# An antibody Fv against aspartate 1-decarboxylase

An arginine on one strand of bacterial aspartate 1-decarboxylase puts a positive charge into this binding site, beside a stretch of hydrophobic side chains and accessible backbone. The structures here are computed, and every reported effect on binding comes from calculation, not experiment.

Target sequence: MTISMLQSKIHRATVTDANLNYVGSITIDEELIKKAGMLEFQKVDILDINNGERFSTYIIKGKKGEICLNGAAARKVCIGDLVIIVSYAQMSTDEALNFKPKIVHVNSKNEALE

Starting Fv: VH: EVQLVESGGGLVQPGGSLRLSCAASEFTISKYKMSWVRQAPGKGLEWVSVIDNLGNTKYADSVKGRFTISRDNSKNTLYLQMNSLRAEDTGVYYCAREFARYFEYWGQGTLVTVSS VL: DIQMTQSPSSLSASVGDRVTITCQASQDVEYDLNWYQQKPGKAPKLLIFDASERQTGVPSRFSASGSGTDFTFTISSLQPEDIATYYCHQNDGYRATFGQGTRLEIK

Modelled complex:
């Protein structure tokens, strides 16, 4: 039996830009992607702490500090909003028993904390 | 330079109405959360209201039901409609642009005086 | 609403003194606490965000610390130009509250 488990999250990242005219995606600082164990093009859920919106998109690699919502997702956020970026993984219940999700905390400049 | 310029302040009698404006330049107002913050003479800062890009609004309890925050994206301008004004609404009204959880840029303020 | 209580309400100190201002939140605000300086006749200016992060261009004599409900703001060596009122501020993403302010004067 497989279940969906929290794989990782980037907690309270700050939206740095919102581009309506780009292909739908979220651009994320490449170093944050690596620290969270996420991959480019991976599906993630975005939870906007400020307005309560929840939606899905996929990751594009970005520059240092960059958290940019592209396409239709840009309509759901303000620049400066705090978001939670979460990924889920399918795994067996046996795998899930010992699985530990990766949690990356960041400051308002989207720099990883220890 | 990001600029925020408030206008529309003045003298008004209790129970009256006034509409404040905040003209924004060098950024698109609808992409940011925008707030009004006021300061009574000789007193501290009091947050008044916020509006986000989706049109969601929140108000301080002291002004809820009397004040309405809004914006006109074609004019890149934030508004505060103030109805049923009271003496305690007297003060300088600032508009501010929010980033993360802090107010990054402030206007210079416009004075509202409510007295008979 | 979250109440923000600053201490002291006013303070008089000499140039070179170490100045400390405290701010207490009525409930846990984690690190979502900011400090502003307001000089007479001027708009407030952001000094510290995220409880302890100094804004660009703010002199290193300004520092702050704390988390949860108890926060401290410090000027390590007071300068004449630091005469101002200082405010703490919390923001939960929609509703914001300020401390009542601390008026700082030079003896």
């Amino acid at each position: 039996m497989t279940i969906s488990m929290l794989q990782s999250k980037i907690h309270r990242a700050t939206v740095t830009d919102a581009n309506l005219n780009y292909v739908g995606s979220i651009t994320i600082d490449e170093e944050l992607i690596k620290k969270a164990g996420m991959l480019e093009f991976q599906k993630v859920d975005i939870l906007d702490i400020n307005n309560g919106e929840r939606f899905s998109t996929y990751i594009i690699k970005g520059k240092k500090g960059e958290i940019c919502l592209n396409g239709a997702a840009a309509r759901k956020v303000c620049i400066g909003d705090l978001v939670i970026i979460v990924s889920y993984a399918q795994m067996s219940t046996d795998e899930a028993l010992n699985f530990k999700p990766k949690i990356v905390h960041v400051n308002s400049k989207n720099e990883a904390l220890e | 330079e990001v600029q925020l310029v408030e206008s529309g302040g003045g003298l008004v009698q209790p129970g009256g109405s006034l509409r404040l404006s905040c003209a924004a330049s060098e950024f698109t107002i609808s992409k940011y959360k925008m707030s009004w913050v006021r300061q009574a003479p000789g007193k501290g800062l009091e947050w008044v209201s916020v509006i986000d890009n989706l049109g969601n609004t929140k108000y301080a309890d002291s002004v809820k039901g009397r004040f309405t925050i809004s914006r006109d994206n074609s004019k890149n301008t934030l508004y505060l409609q103030m109805n049923s004004l009271r003496a305690e609404d007297t003060g300088v009204y600032y508009c501010a642009r929010e980033f993360a959880r802090y107010f990054e840029y402030w206007g210079q303020g416009t004075l509202v005086t409510v007295s008979s | 609403d979250i109440q923000m209580t600053q201490s002291p309400s006013s303070l008089s100190a000499s140039v070179g003194d170490r100045v400390t201002i405290t701010c207490q939140a009525s409930q846990d605000v984690e690190y979502d606490l900011n400090w502003y300086q307001q000089k007479p006749g001027k708009a407030p200016k952001l000094l510290i965000f995220d409880a302890s992060e100094r804004q660009t261009g703010v002199p290193s004599r300004f520092s702050a610390s704390g988390s949860g409900t108890d926060f401290t703001f410090t000027i390590s060596s007071l300068q004449p130009e630091d005469i101002a009122t200082y405010y703490c501020h919390q923001n939960d993403g929609y509703r914001a509250t300020f401390g009542q302010g601390t008026r700082l004067e030079i003896k």

HC and LC mark the binder's heavy and light chains, each numbered sequentially. Every candidate is built on, and compared with, the template: the best design so far.

## 1. HC Leu54Arg

HC Leu54Arg is predicted to bind the target better. In CDR-H2, leucine packs against target Asn51 and Glu53. Arginine gives up Asn51 but adds a salt bridge to Glu53, which probably outweighs its proximity to positive target Lys76. Elsewhere, HC Arg101 gains a hydrogen bond to target Asn50, and LC Glu30 a salt bridge to target Arg12. This candidate becomes the template.

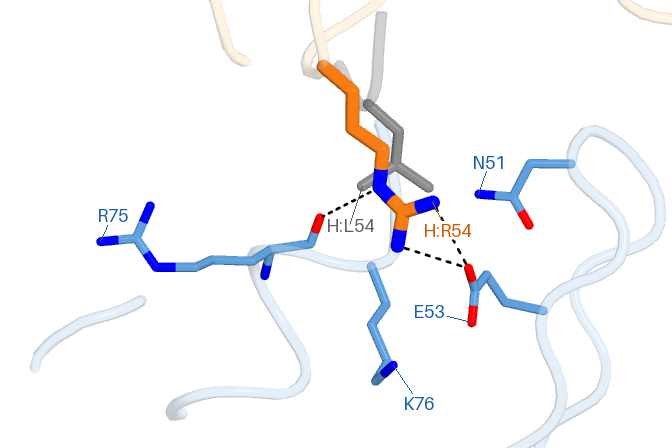
HC Leu54Arg near target Asn51, Glu53, Arg75 and Lys76, with the old side chain gray, the new one orange and target residues blue. Dashes in these pictures mark polar contacts in a single prediction; the text goes by what most predictions agree on, which may be fewer bonds.

## 2. LC Glu30Gly and Asp32Gly

LC Glu30Gly with Asp32Gly weakens predicted binding. Both CDR-L1 acids form salt bridges with target Arg12, whereas neither glycine keeps a stable contact. Losing this charge pairing is the likely cost, despite a new bridge from HC Lys31 to target Asp17. The template stays.

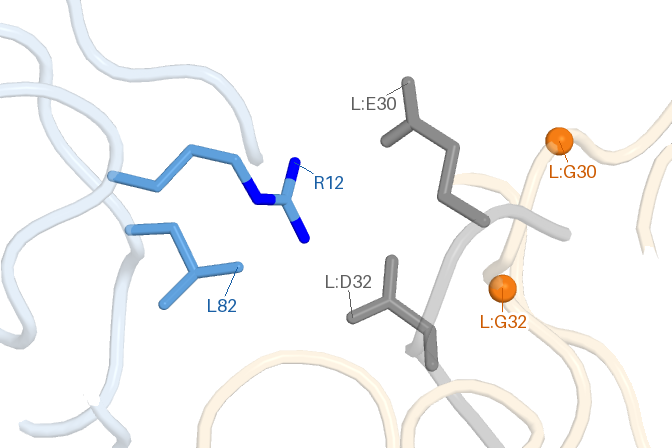
LC Glu30Gly and Asp32Gly near target Arg12 and Leu82.

## 3. HC Lys31Arg, HC Tyr102Ile and LC Gly93Ser

With HC Lys31Arg, HC Tyr102Ile and LC Gly93Ser, the Fv is expected to bind less strongly. Arginine in CDR-H1 reproduces lysine's hydrogen bonds to the backbone of target Ala18 and Ile79, and its packing on Ile79. HC position 102 still only grazes target Ser108. LC Ser93 loses a faint contact with target Asn50, as HC Arg101 loses its hydrogen bond there. These small shifts identify no single cause, and none of the substitutions is kept.

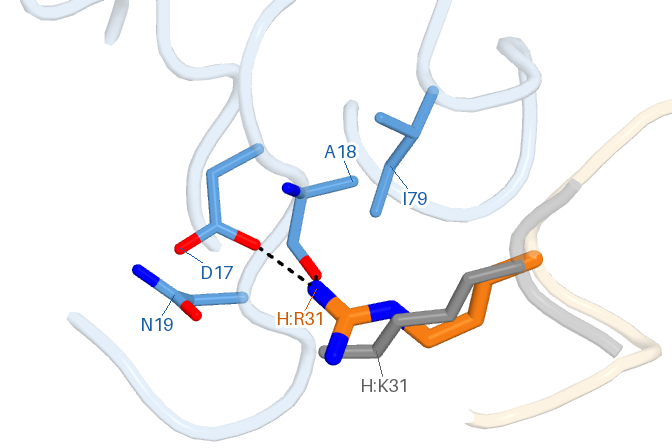
HC Lys31Arg near target Asp17, Ala18, Asn19 and Ile79.

## 4. LC Asp32Arg

After LC Asp32Arg, the modelled Fv holds the target more loosely than the template does. Arginine packs against target Leu82 but replaces the salt bridge to target Arg12 with a like-charge encounter. HC Arg101 is already close to Arg12, so positive charge may be overcrowded. LC Asp50 also loses its hydrogen bonds to target Ser108, although LC Tyr31 gains one to Arg12. The template stays.

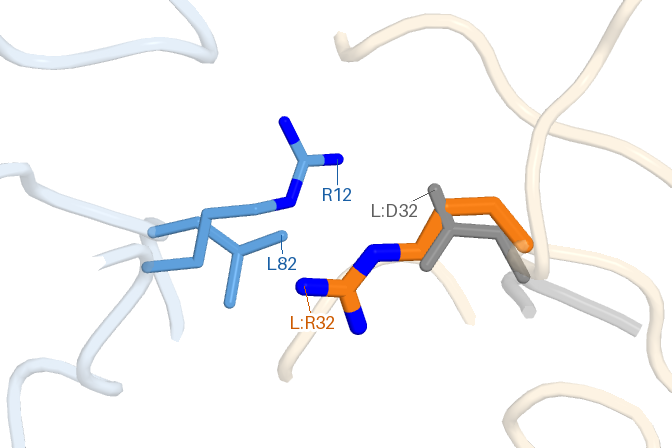
LC Asp32Arg near target Arg12 and Leu82.

## 5. HC Tyr32Ile and LC Asp32Leu

The outcome of HC Tyr32Ile with LC Asp32Leu is a predicted loss of binding. Isoleucine in CDR-H1 rests on target Ile79, as tyrosine does. Leucine trades the Arg12 salt bridge for hydrophobic contact with target Leu82, plausibly a poor exchange, though the two effects cannot be separated. Neither is kept.

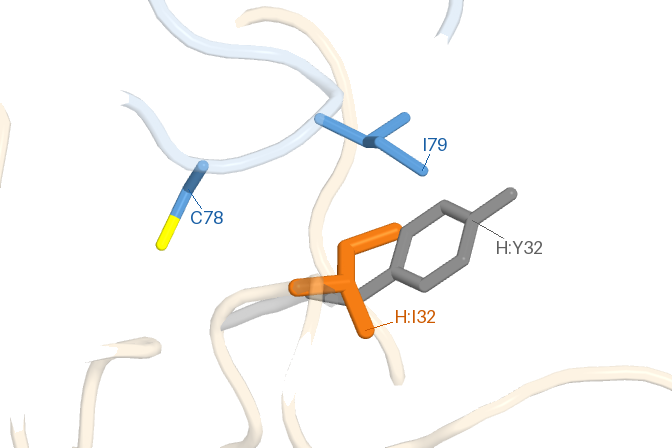
HC Tyr32Ile near target Cys78 and Ile79.

## 6. HC Arg101Trp

The HC Arg101Trp candidate binds worse in the prediction. Tryptophan removes CDR-H3's like charge near target Arg12, retains the Asn50 hydrogen bond and Leu82 contact, and adds packing against target Ile49 and Asn50. Those contacts look favorable, so the explanation may lie in the disappearance of LC Glu30's salt bridge to Arg12. The template stays.

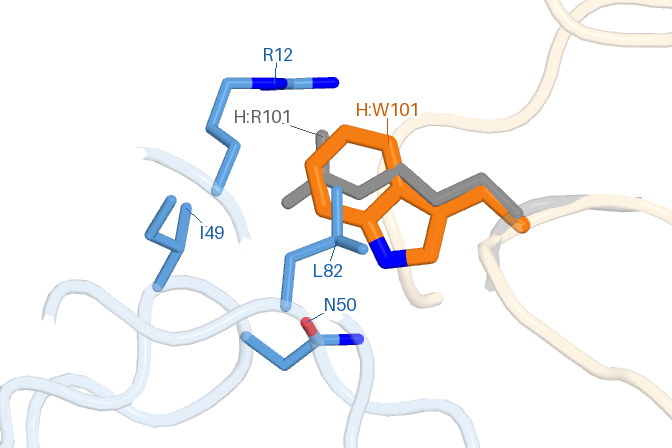
HC Arg101Trp near target Arg12, Ile49, Asn50 and Leu82.

## 7. HC Asn53Phe

HC Asn53Phe sharply weakens predicted binding. This CDR-H2 asparagine hydrogen-bonds to the backbone of target Arg75 and Val77, where a helix gives way to a loop, and packs against Cys78. Phenylalanine's ring cannot make those bonds and may be too bulky. The candidate has no reliable pose to inspect, and asparagine stays.

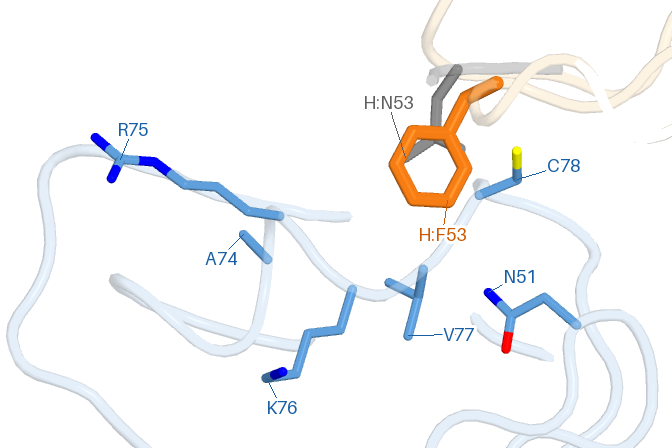
HC Asn53Phe near target Asn51 and Ala74 through Cys78.

## 8. HC Lys33Arg, HC Ala100Leu and LC Glu53Tyr

If the template takes HC Lys33Arg, HC Ala100Leu and LC Glu53Tyr, it is expected to bind less strongly. Arginine preserves lysine's packing on target Cys78 and salt bridge to Asp81. LC Tyr53, in CDR-L2, loses a marginal contact with target Asn107. Leucine in CDR-H3 keeps the backbone hydrogen bond to target Gly80 and adds packing on Thr14 and Leu82, but neighboring HC Arg101 loses its Asn50 and Leu82 contacts. The larger side chain may displace it, though this is not tested alone. The template stays.

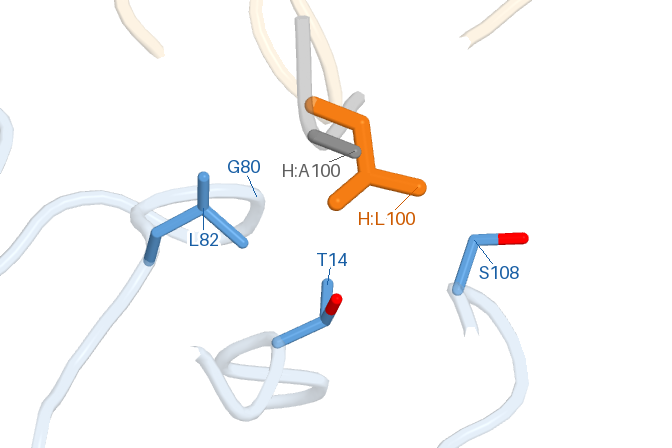
HC Ala100Leu near target Thr14, Gly80, Leu82 and Ser108.

## 9. HC Tyr32Met and Lys33Phe

After HC Tyr32Met and Lys33Phe, the computed hold on the target is far looser than the template's. The original CDR-H1 pair covers target Cys78 and Ile79 and forms a salt bridge with Asp81. Phenylalanine cannot supply that charge, but the candidate's placement is too uncertain to assign blame. Both substitutions are dropped.

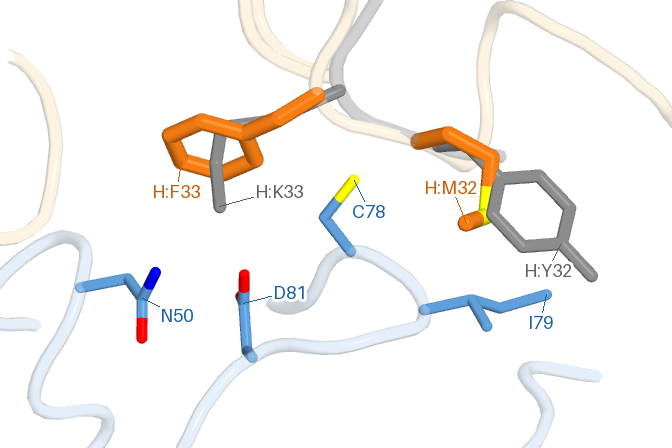
HC Tyr32Met and Lys33Phe near target Asn50, Cys78, Ile79 and Asp81.

## 10. HC Lys33Arg and LC Tyr94Asn

The outcome of HC Lys33Arg with LC Tyr94Asn is a predicted gain in binding. Arginine still packs on target Cys78, although this model lacks the Asp81 salt bridge. Asparagine in CDR-L3 gives up tyrosine's light contacts with target Asn50 and Asn51. HC Arg101's hydrogen bond and LC Glu30's salt bridge also disappear, so the contacts do not explain the gain. Both substitutions enter the template.

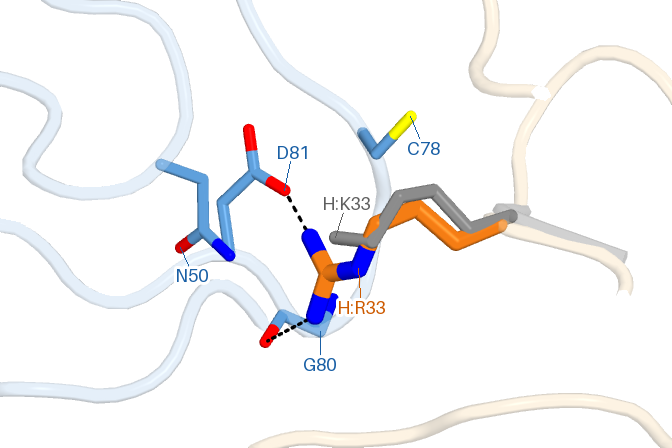
HC Lys33Arg near target Asn50, Cys78, Gly80 and Asp81.

## 11. HC Asn53His

HC Asn53His is predicted to bind worse. Histidine keeps asparagine's hydrogen bonds to the target Arg75 and Val77 backbone and its Cys78 contact, and adds packing on Val77. No contact is lost, but together with the phenylalanine result this suggests that a ring fits less well than a compact amide. The template stays.

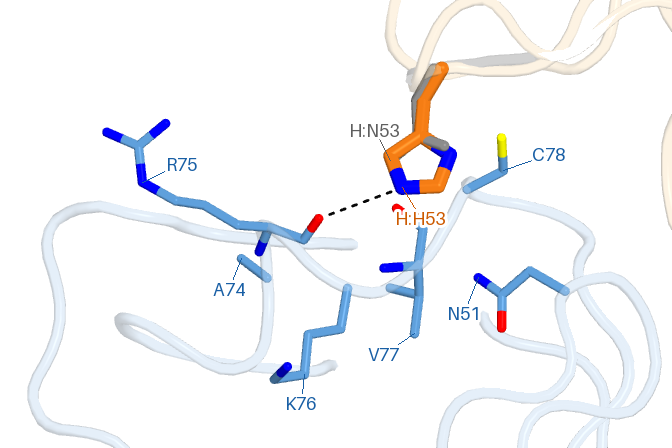
HC Asn53His near target Asn51 and Ala74 through Cys78.

## 12. HC Asn53His and LC Asp32Arg

Combining HC Asn53His and LC Asp32Arg weakens predicted binding. Histidine keeps the backbone bonds and also reaches target Lys76. Arginine packs on target Leu82 and hydrogen-bonds to Ser108, but again replaces the Arg12 salt bridge with a like charge. Each has already fared worse alone, and neither is kept.

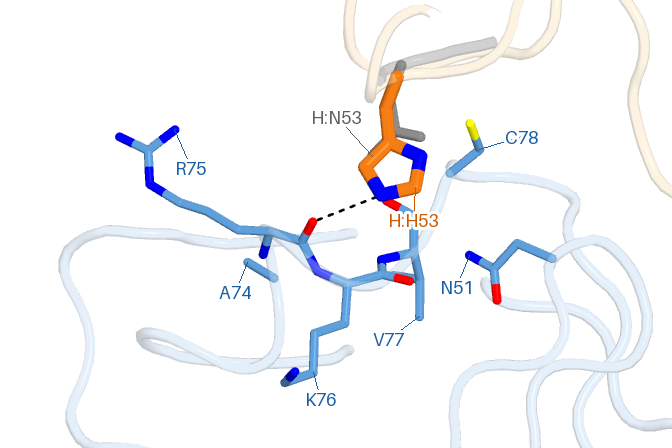
HC Asn53His beside target Asn51 and Ala74 through Cys78.

## 13. HC Asn53His and LC Tyr31Phe

Given HC Asn53His and LC Tyr31Phe, the Fv is expected to bind less strongly. Histidine again keeps the backbone bonds while packing on target Lys76, Val77 and Cys78. Neither aromatic residue at LC position 31 makes a stable contact here, so histidine is the likelier cause. The template stays.

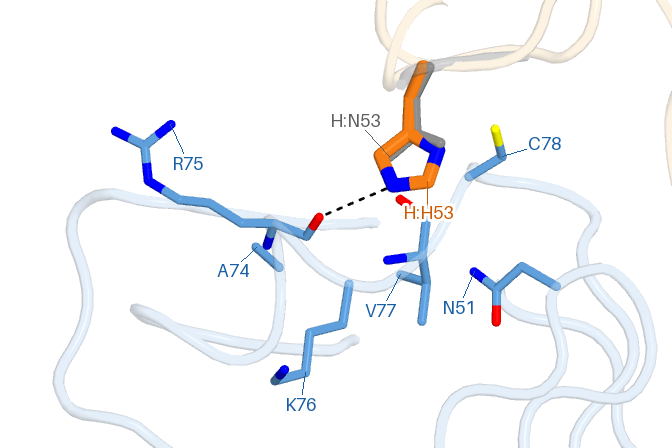
HC Asn53His with target Asn51 and Ala74 through Cys78.

## 14. HC Arg101Asp, LC Asp32Arg and LC Glu53Leu

After HC Arg101Asp, LC Asp32Arg and LC Glu53Leu, the modelled Fv holds the target more tightly than the template does. HC Asp101 gives up the Leu82 contact and only brushes target Arg12, while LC Arg32 packs against Arg12 despite their like charges. LC Leu53 removes a negative charge near target Glu111. Elsewhere, HC Arg33 gains packing on target Asn50 and HC Arg54 on Lys76, while HC Lys31 loses its bond to Ala18.

HC position 101 and LC position 32 have effectively swapped charges. This may avoid the crowding of arginines suspected in candidates 4 and 12, but relief near Glu111 could also contribute. All three substitutions enter the template.

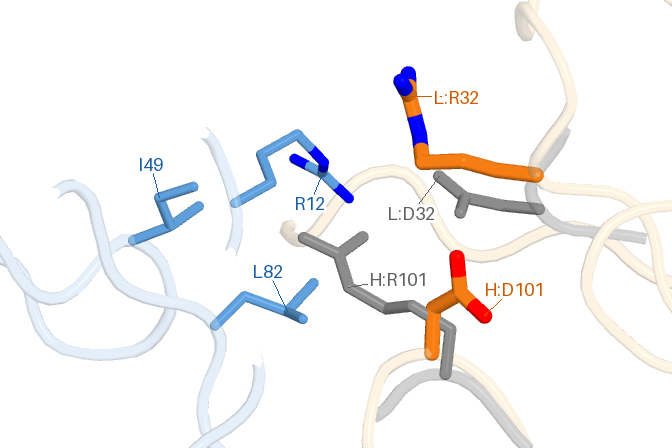
HC Arg101Asp and LC Asp32Arg near target Arg12, Ile49 and Leu82.

## 15. HC Phe99Ser and Ala100Ile

The outcome of HC Phe99Ser with Ala100Ile is a large predicted loss of binding. In the template, this CDR-H3 phenylalanine covers target Thr14, Ile79 and Gly80, while alanine bonds backbone to backbone with Gly80. Serine removes the aromatic surface and isoleucine adds branched bulk. Either could disrupt the fit, but no dependable pose emerges. Neither is kept.

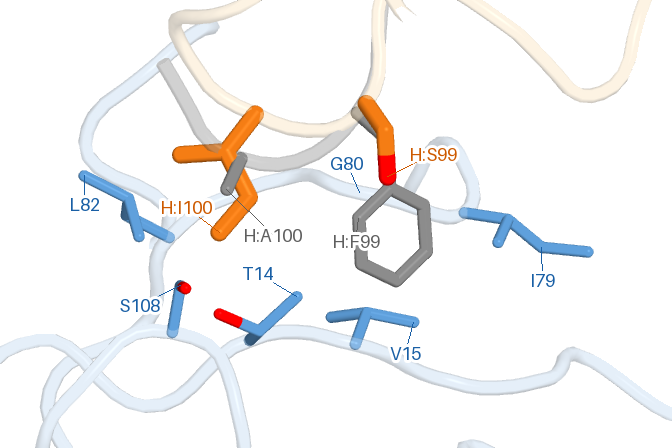
HC Phe99Ser and Ala100Ile near target Thr14, Val15, Ile79, Gly80, Leu82 and Ser108.

## What the target asks of a binder

Candidate 14 is the best overall, with a confidently modelled interface and far better predicted binding than the start. It carries HC Lys33Arg, Leu54Arg and Arg101Asp, and LC Asp32Arg, Glu53Leu and Tyr94Asn.

Final Fv: VH: EVQLVESGGGLVQPGGSLRLSCAASEFTISKYRMSWVRQAPGKGLEWVSVIDNRGNTKYADSVKGRFTISRDNSKNTLYLQMNSLRAEDTGVYYCAREFADYFEYWGQGTLVTVSS VL: DIQMTQSPSSLSASVGDRVTITCQASQDVEYRLNWYQQKPGKAPKLLIFDASLRQTGVPSRFSASGSGTDFTFTISSLQPEDIATYYCHQNDGNRATFGQGTRLEIK

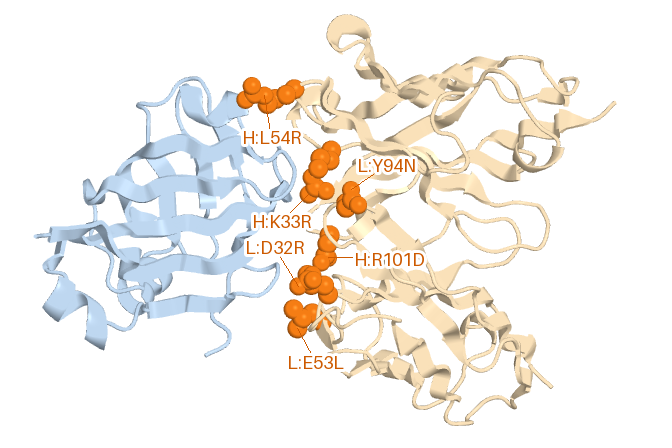
The final complex, with the target pale blue, the binder pale orange and side chains that differ from the start as orange spheres.

The predictions favor a heavy chain fitted closely to target Arg75 through Asp81. That means a compact asparagine at HC 53 for backbone hydrogen bonds, with HC Tyr32 and Phe99 covering target Ile79. HC Lys31 and a small HC Ala100 pair their backbones with Ile79 and Gly80. Arginine at HC 54 suits target Glu53, and arginine at HC 33 bridges to target Asp81 in the final model. On the light chain, Phe49 and Asp50 engage target Ser108, while Tyr31 reaches target Val106 and Leu113.

Around target Arg12, the predictions favor keeping an acid at either LC 32 or HC 101, as every candidate without one fares worse. They disfavor rings at HC 53 and the paired replacements tried at HC 32 and 33 and at HC 99 and 100. Extra hydrophobic contact near target Leu82 brings no predicted gain in the candidates that add it.